# Side-chain swaps in a nanobody against a DUF4431 domain-containing protein

Target, a DUF4431 domain-containing protein from Betaproteobacteria: MKNLLILLLTYSLMSLSFSVHGMTPKYPYEPVTTPCHNEVTLVGEAIIGTANDKPMVRLQADLSIVETSEISECPSIPNIKVVYLKFMTEELLPSFNELLGSNISVIGSVQSGDAIDVKLVTFTATAISIIE

Starting nanobody, numbered sequentially along its chain: QVQLVETGGGLVQPGGSLKLSCAASGSTDNIYAMGWYRQAPGKQRELVATMLSSGYIYSEDSVKGRFTISRDNAKNTVYLQMNSLKPEDTAVYYCNALVLGKLLEDYWGQGTQVTVSS

The two are predicted to dock like this:
């Protein structure tokens, strides 16, 4: 108990910073606002669509697409909570499948034309990693 | 589970109007999108208009300016106001709800016939 107390005090100072309101680093939970073709990081749970077996991410924080005058087929879409994944390389699909049900970090972008299916937006992933 | 009940279909002359309603009941807390699809005989079912829970609206190009989707959040009901109807709008219209629970699931209504004919 007392030898755990000293260890808990050092962990508690770090843990108190991060766990007082269930806090984790705020970066993964901040909303993302981006135009098409801009590389961003999304965080969420790796899932598969039951109707179509498509890779998807259930986002922890909302994605919003903003229209710019130079990019066609990229409408403004606020508060997107789930995206399909398309993979820049075929090797990313097996990596995604190993992470199903986990929280993941996905680096990539929404391409023009991929934002016009407003039921679900497609996110083109260039990198995927697990979040612990 | 989500149940969807459509009303408002019927026979109308070209240039006429109809208003479709779709009421959702059951486990409606996680509805992410509600909207309308249509299927004409011998054709594939196509998206007509949808509204995300955020209020964002998408409408197919062929119906823009003629069809308006709206909702009453208190009743979990979406509407499709169809104006300036054309014979090519003739189809069965289906309500769809996309539910984002632990899994992503589509729910469908039974369909309501819209016929635009002289």
């Amino acid at each position: 108990m007392k030898n755990l107390l000293i260890l808990l005090l050092t962990y508690s100072l770090m843990s108190l910073s991060f766990s007082v309101h269930g806090m984790t680093p705020k970066y993964p939970y901040e909303p993302v606002t981006t135009p098409c073709h801009n590389e961003v990081t999304l965080v969420g749970e790796a899932i598969i669509g039951t109707a179509n077996d498509k890779p998807m991410v259930r986002l922890q924080a909302d994605l919003s697409i903003v229209e710019t005058s130079e990019i066609s087929e990229c409408p403004s879409i606020p508060n997107i909570k789930v995206v399909y994944l398309k993979f820049m390389t075929e090797e990313l699909l097996p990596s995604f499948n190993e992470l199903l049900g986990s929280n993941i970090s996905v680096i990539g972008s929404v391409q023009s034309g991929d934002a016009i299916d407003v039921k679900l937006v497609t996110f083109t992933a260039t990198a995927i990693s697990i979040i612990e | 589970q989500v149940q969807l009940v459509e009303t408002g279909g019927g026979l109308v002359q070209p240039g006429g109007s109809l208003k479709l309603s779709c009421a959702a009941s059951g486990s409606t807390d996680n509805i992410y999108a509600m909207g309308w699809y249509r299927q004409a005989p011998g054709k594939q079912r196509e998206l007509v208009a949808t509204m995300l829970s955020s209020g964002y609206i998408y409408s197919e190009d062929s119906v823009k300016g003629r069809f308006t989707i709206s909702r009453d959040n208190a009743k979990n009901t979406v509407y499709l106001q169809m104006n300036s109807l054309k014979p090519e709008d003739t189809a069965v219209y289906y309500c769809n709800a996309l539910v984002l629970g632990k899994l992503l699931e589509d729910y469908w209504g039974q369909g309501t016939q819209v016929t635009v004919s002289s």

All structures and binding outcomes here are computational predictions, and none has been measured.

## Trial 1: L104->Y

The predicted grip of the L104->Y variant loosens sharply relative to the starting design, which remains the reference. L104, in the binder's CDR3, packs against M56 on a target strand. With tyrosine, no reliable bound arrangement emerges. The larger ring may not fit among its present neighbors, although the contacts do not establish this.

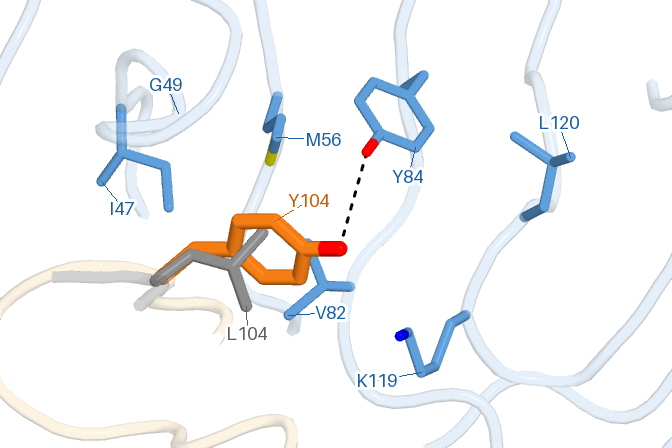
L104->Y is shown near target M56, V82 and Y84, with the old side chain gray, the new one orange and target residues blue. Here and below, any dashes link polar atoms that lie close in one sampled model; the text follows the consensus of the predictions, so the two can differ.

## Trial 2: L52->F + S53->D + Y56->L

With L52->F + S53->D + Y56->L, the binder's hold is expected to weaken greatly, and the reference stands. In CDR2, Y56 rests on target I77, P78 and V118, L52 only grazes the target, and S53 makes no lasting contact. The variant cannot be placed confidently. Losing the ring at 56 is a plausible cause, but the swaps cannot be separated.

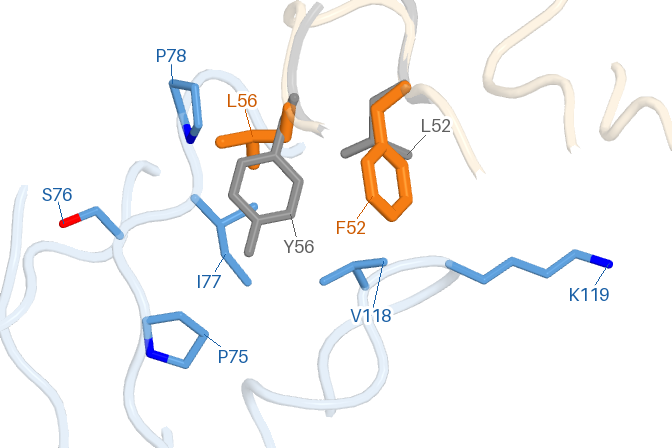
Y56->L and L52->F are overlaid on the earlier pose near target I77, P78 and V118.

## Trial 3: L103->T

In the L103->T variant, the modelled bond with the target is stronger, making it the new reference. L103 in CDR3 has no steady partner, whereas threonine packs against T50 in a target loop. A short, partly polar side chain may suit this polar neighbor better.

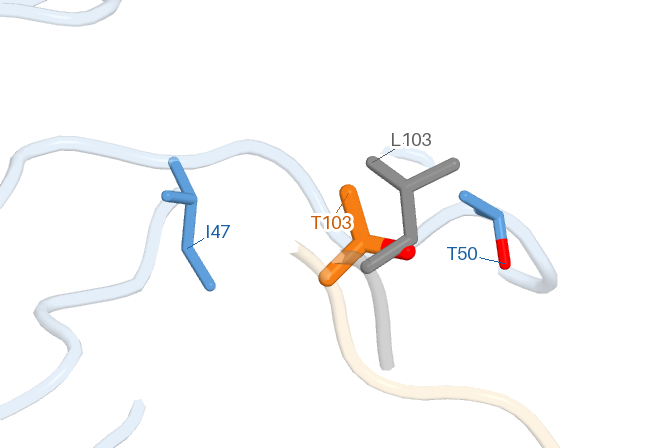
L103->T is shown with target I47 and T50.

## Trial 4: E105->Y

With E105->Y, predicted binding is essentially unaffected, and the swap is not kept. E105 in CDR3 only brushes target T50. Tyrosine packs against it, and binder T103 gains a hydrogen bond to the backbone of target I48. These added contacts bring no clear benefit.

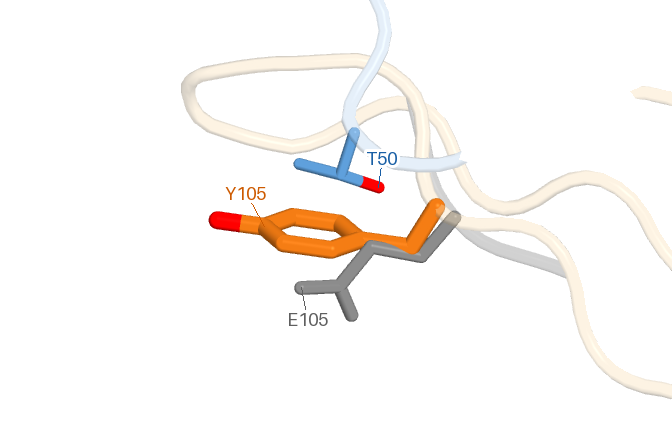
E105->Y is shown beside target T50.

## Trial 5: L100->E

The computed grip of the L100->E variant loosens drastically, so the reference is unchanged. L100 in CDR3 lies against target R58, K81 and V82, while the glutamate variant has no dependable pose. Despite the nearby positive charges, this site appears to favor nonpolar packing against valine and the hydrocarbon stems of arginine and lysine.

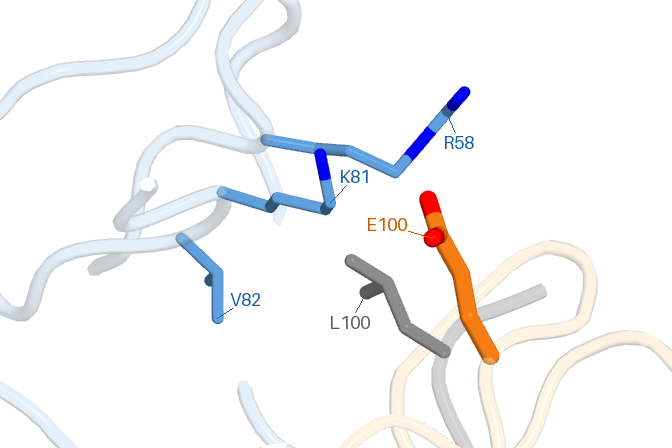
L100->E is overlaid on the earlier pose among target R58, K81 and V82.

## Trial 6: Y32->E + S54->N + L104->Y

Given Y32->E + S54->N + L104->Y, the hold is predicted to loosen greatly, and the set is dropped. Y32 in CDR1 hydrogen-bonds to the backbone of target K81 and packs on K81 and V82. S54 in CDR2 touches target N79. L104 lies on target M56, V82 and L120, with its backbone bonded to target T50. The variant yields no credible complex, which could reflect the lost ring at 32, the added ring at 104, or both.

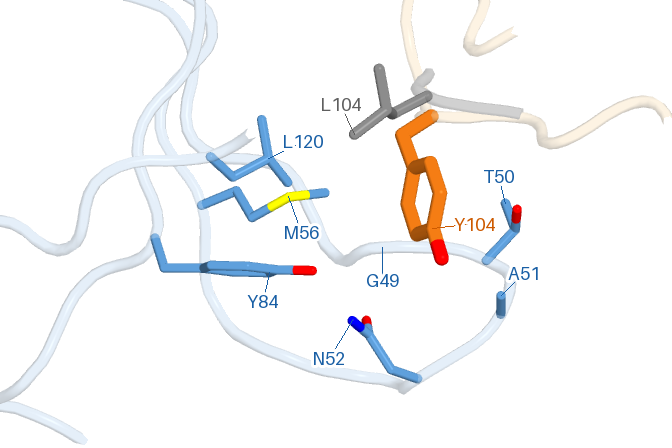
L104->Y is overlaid on the earlier pose near target T50, M56 and L120.

## Trial 7: L52->S + L98->A + L104->Y

The L52->S + L98->A + L104->Y variant is predicted to bind more strongly and becomes the reference. L52 only skims target I77, whereas serine packs on V118. In CDR3, alanine at 98 gives up most of leucine's contact with target K119. Y104 retains the backbone bond to target T50 and the packing on M56 and V82, but not L120. Binder Y32 now also hydrogen-bonds to the backbone of target V118 and packs on V118 and K119.

Tyrosine at 104 is therefore acceptable in this setting. The smaller residues at 52 and 98 may make room for the binder to settle, but no swap can be credited alone.

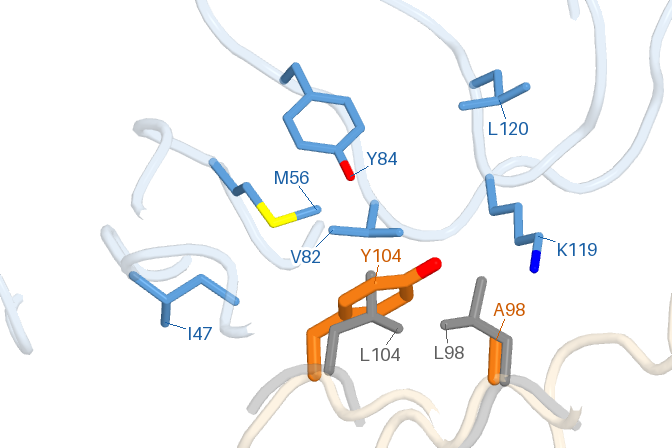
L104->Y and L98->A are shown near target M56, V82, K119 and L120.

## Trial 8: Y32->K + S54->N + I57->T

Under Y32->K + S54->N + I57->T, computed binding suffers badly, and the reference stays. No trustworthy pose remains. S54 touches target N79, and I57 in CDR2 has no stable contact, but Y32 spans target K81, V82, V118 and K119. Its loss is the likeliest cause, since lysine lacks the ring and would sit beside positive charges.

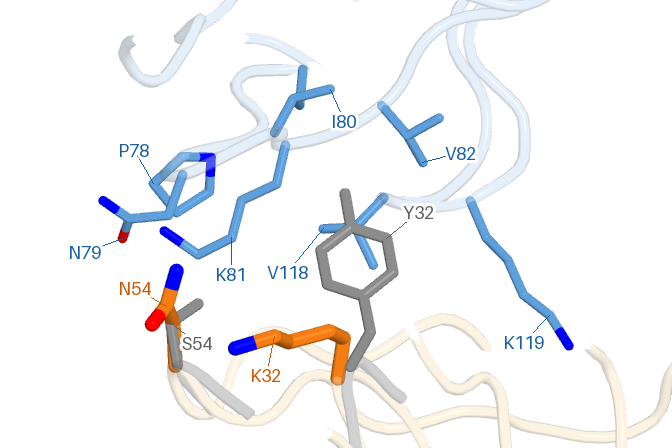
Y32->K and S54->N are overlaid on the earlier pose near target N79, K81, V118 and K119.

## Trial 9: T50->D

The modelled grip of the T50->D variant tightens, and it becomes the reference. The binder's T50, in CDR2, hydrogen-bonds to target D117. Aspartate instead packs on D117 and K119 and forms a salt bridge with K119.

That bridge appears to outweigh both the like charge of D117 and the contacts lost elsewhere. Binder Y37 loses its hydrogen bond to K119, D106 its salt bridge to K119, and K102 its backbone bond to target R58.

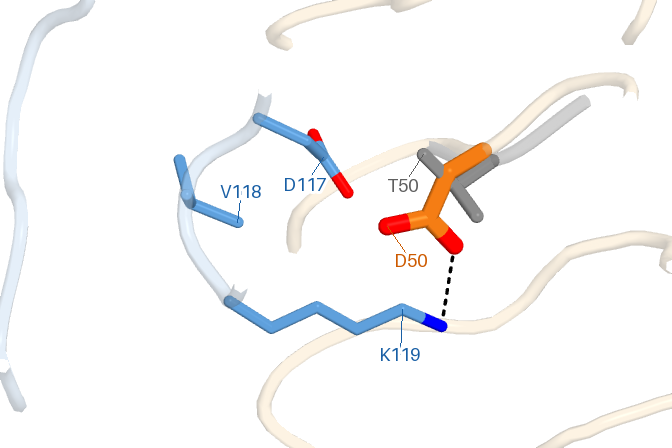
The binder's T50->D swap is shown with target D117, V118 and K119.

## Trial 10: D50->Q + S54->P + Y56->F

With D50->Q + S54->P + Y56->F, the hold is expected to slacken markedly, and none is retained. Glutamine hydrogen-bonds to target D117 but gives up the salt bridge to K119. Proline largely loses contact with target N79, and phenylalanine keeps P78 but loses I77 and V118. Binder D106 regains its bridge to K119, which apparently cannot offset these combined losses.

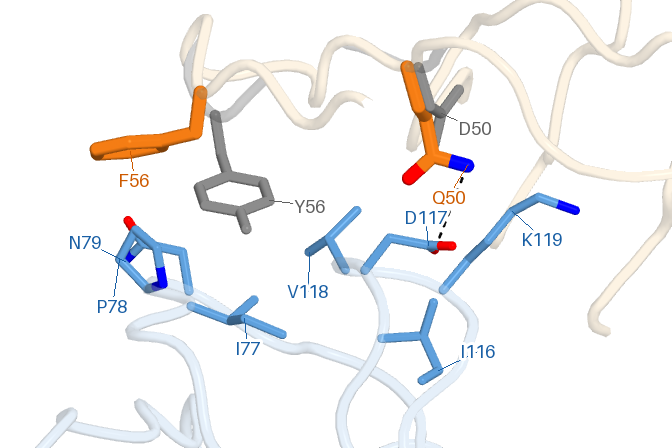
Y56->F and D50->Q are shown near target I77, P78, D117 and K119.

## Trial 11: Y56->I

In the Y56->I variant, the predicted bond is far weaker than in the reference, which is kept. Tyrosine covers I77, P78 and V118 in the target's loops, while isoleucine leaves the binder without a convincing pose. This isolated swap suggests that hydrophobicity is not enough and that the patch needs tyrosine's reach and flat face.

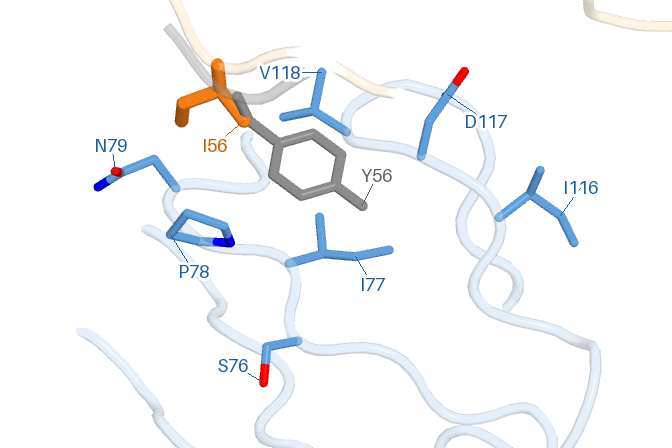
Y56->I is shown with target I77, P78 and V118.

## Trial 12: S54->N

For S54->N, predicted binding is about the same, and serine stays. Asparagine preserves the packing on target N79 and adds a hydrogen bond to it, perhaps merely replacing one to water. Its neutrality here suggests that the other swaps drove the losses in trials 6 and 8.

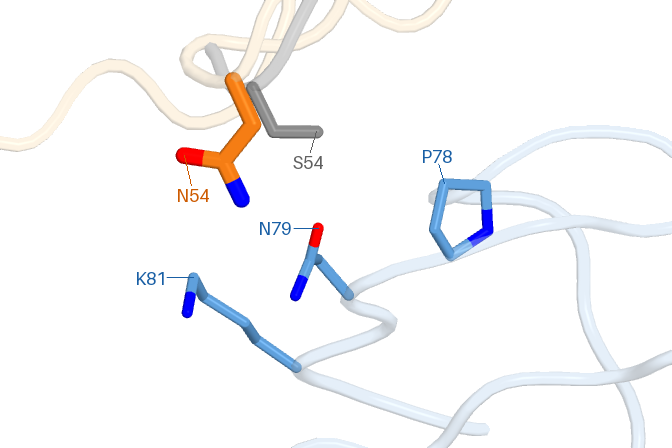
S54->N is shown beside target P78, N79 and K81.

## Trial 13: Y104->R

The computed grip of the Y104->R variant loosens severely, leaving the reference in place. Y104 packs on target M56 and V82 while its backbone bonds to target T50. With arginine, the binder finds no reliable placement, probably because a charged group suits this nonpolar surface poorly.

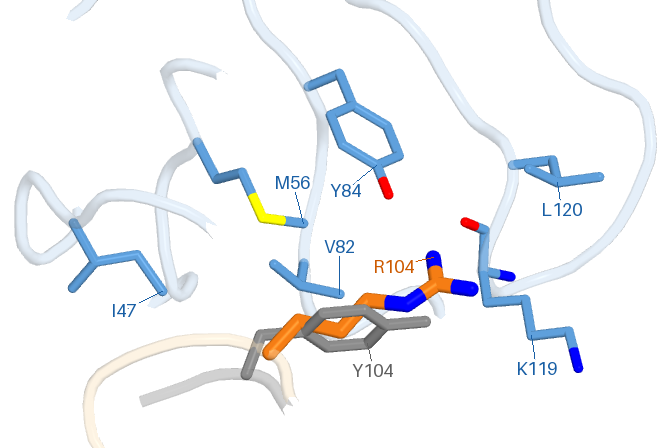
Y104->R is overlaid on the earlier pose near target M56, V82 and Y84.

## Trial 14: D106->E

Provided D106->E is present, the hold is predicted to tighten, and this variant becomes the reference. D106 in CDR3 has no consistent partner at this stage. The longer glutamate keeps the charge and just reaches target A51 and Y84. Such faint contacts do not explain the gain.

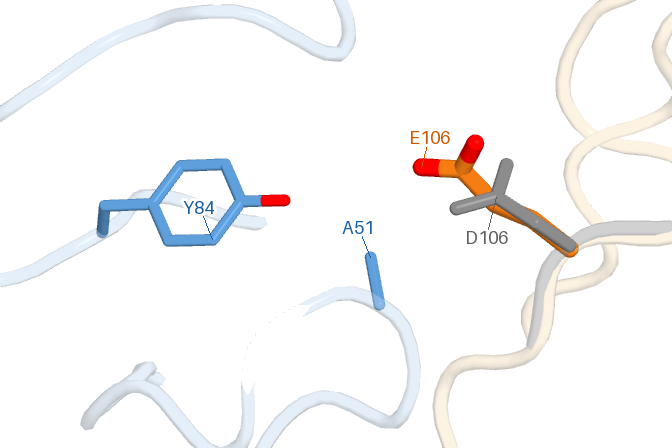
D106->E is shown with target A51 and Y84.

## Trial 15: S52->V + Y104->V + E105->N

In the S52->V + Y104->V + E105->N variant, the modelled bond is much weaker, and the reference holds. S52 packs on target V118, Y104 covers M56 and V82, and E105 grazes target T50. No dependable complex forms after the swaps. Valine may be too short at 104 or too bulky at 52, but neither effect is isolated.

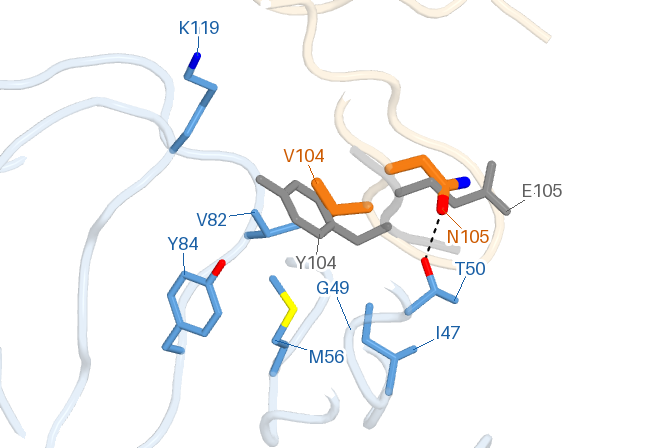
Y104->V and E105->N are overlaid near target T50, M56 and V82.

## Trial 16: D50->T + S54->N + Y104->L

With D50->T + S54->N + Y104->L, predicted binding suffers heavily, and the set is not adopted. Threonine hydrogen-bonds to target D117 but loses the K119 salt bridge, and binder Y37 stops packing on K119. N54 bonds to target N79, while L104 preserves tyrosine's contacts. Binder T103 gains packing on target I47, and E106 bridges to K119.

As in trial 10, a bridge from 106 accompanies the loss of D50 without rescuing the design. Losing that aspartate probably contributes, though the smaller side chain at 104 may too.

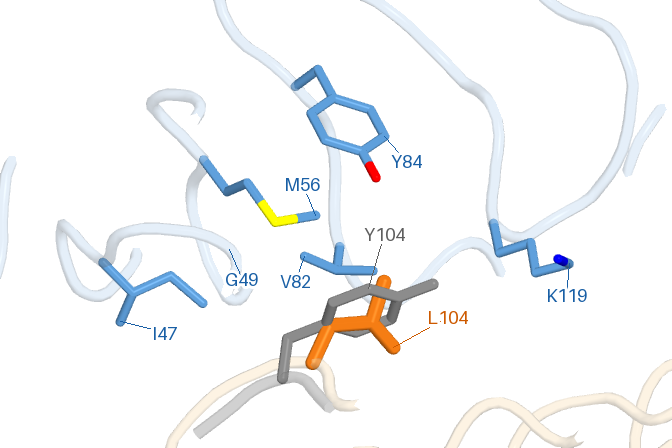
Y104->L is shown near target M56, V82 and Y84.

## What the predictions favor

The best design is the trial 14 variant, carrying T50->D + L52->S + L98->A + L103->T + L104->Y + D106->E. Its modelled complex is confident, and it is predicted to bind far better than the start.

Final sequence: QVQLVETGGGLVQPGGSLKLSCAASGSTDNIYAMGWYRQAPGKQRELVADMSSSGYIYSEDSVKGRFTISRDNAKNTVYLQMNSLKPEDTAVYYCNAAVLGKTYEEYWGQGTQVTVSS

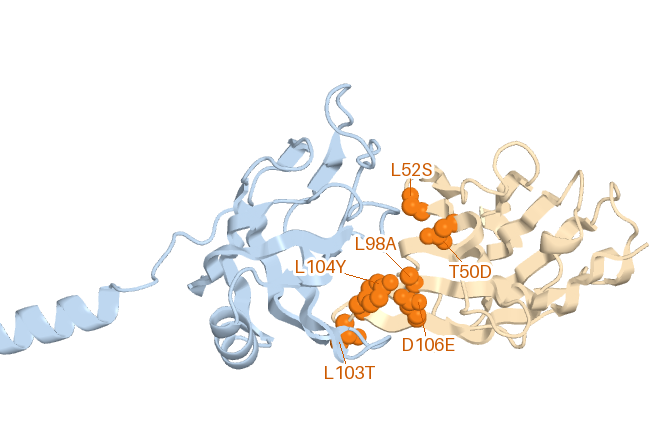
The final complex is shown with the target pale blue, the binder pale orange and the changed side chains as orange spheres.

The predictions favor tyrosine at binder position 32, spanning target K81, V82, V118 and K119, and at 56, covering I77, P78 and V118. They favor leucine at 100 against target R58, K81 and V82. Target K119 is best met by aspartate at 50, with support from binder Y37 and N96. Binder K102 adds a salt bridge to target E45, although that position is not varied.

Over target M56 and V82, position 104 suits a large, uncharged side chain, with tyrosine succeeding only alongside small residues at 52 and 98. Threonine at 103 and glutamate at 106 each help, whereas extra contacts from 54 or 105 make little difference.

The swaps to avoid are charges at 100 or 104, isoleucine at 56 and, on evidence from combined swaps only, other replacements for Y56, charges at 32 and neutral replacements for D50.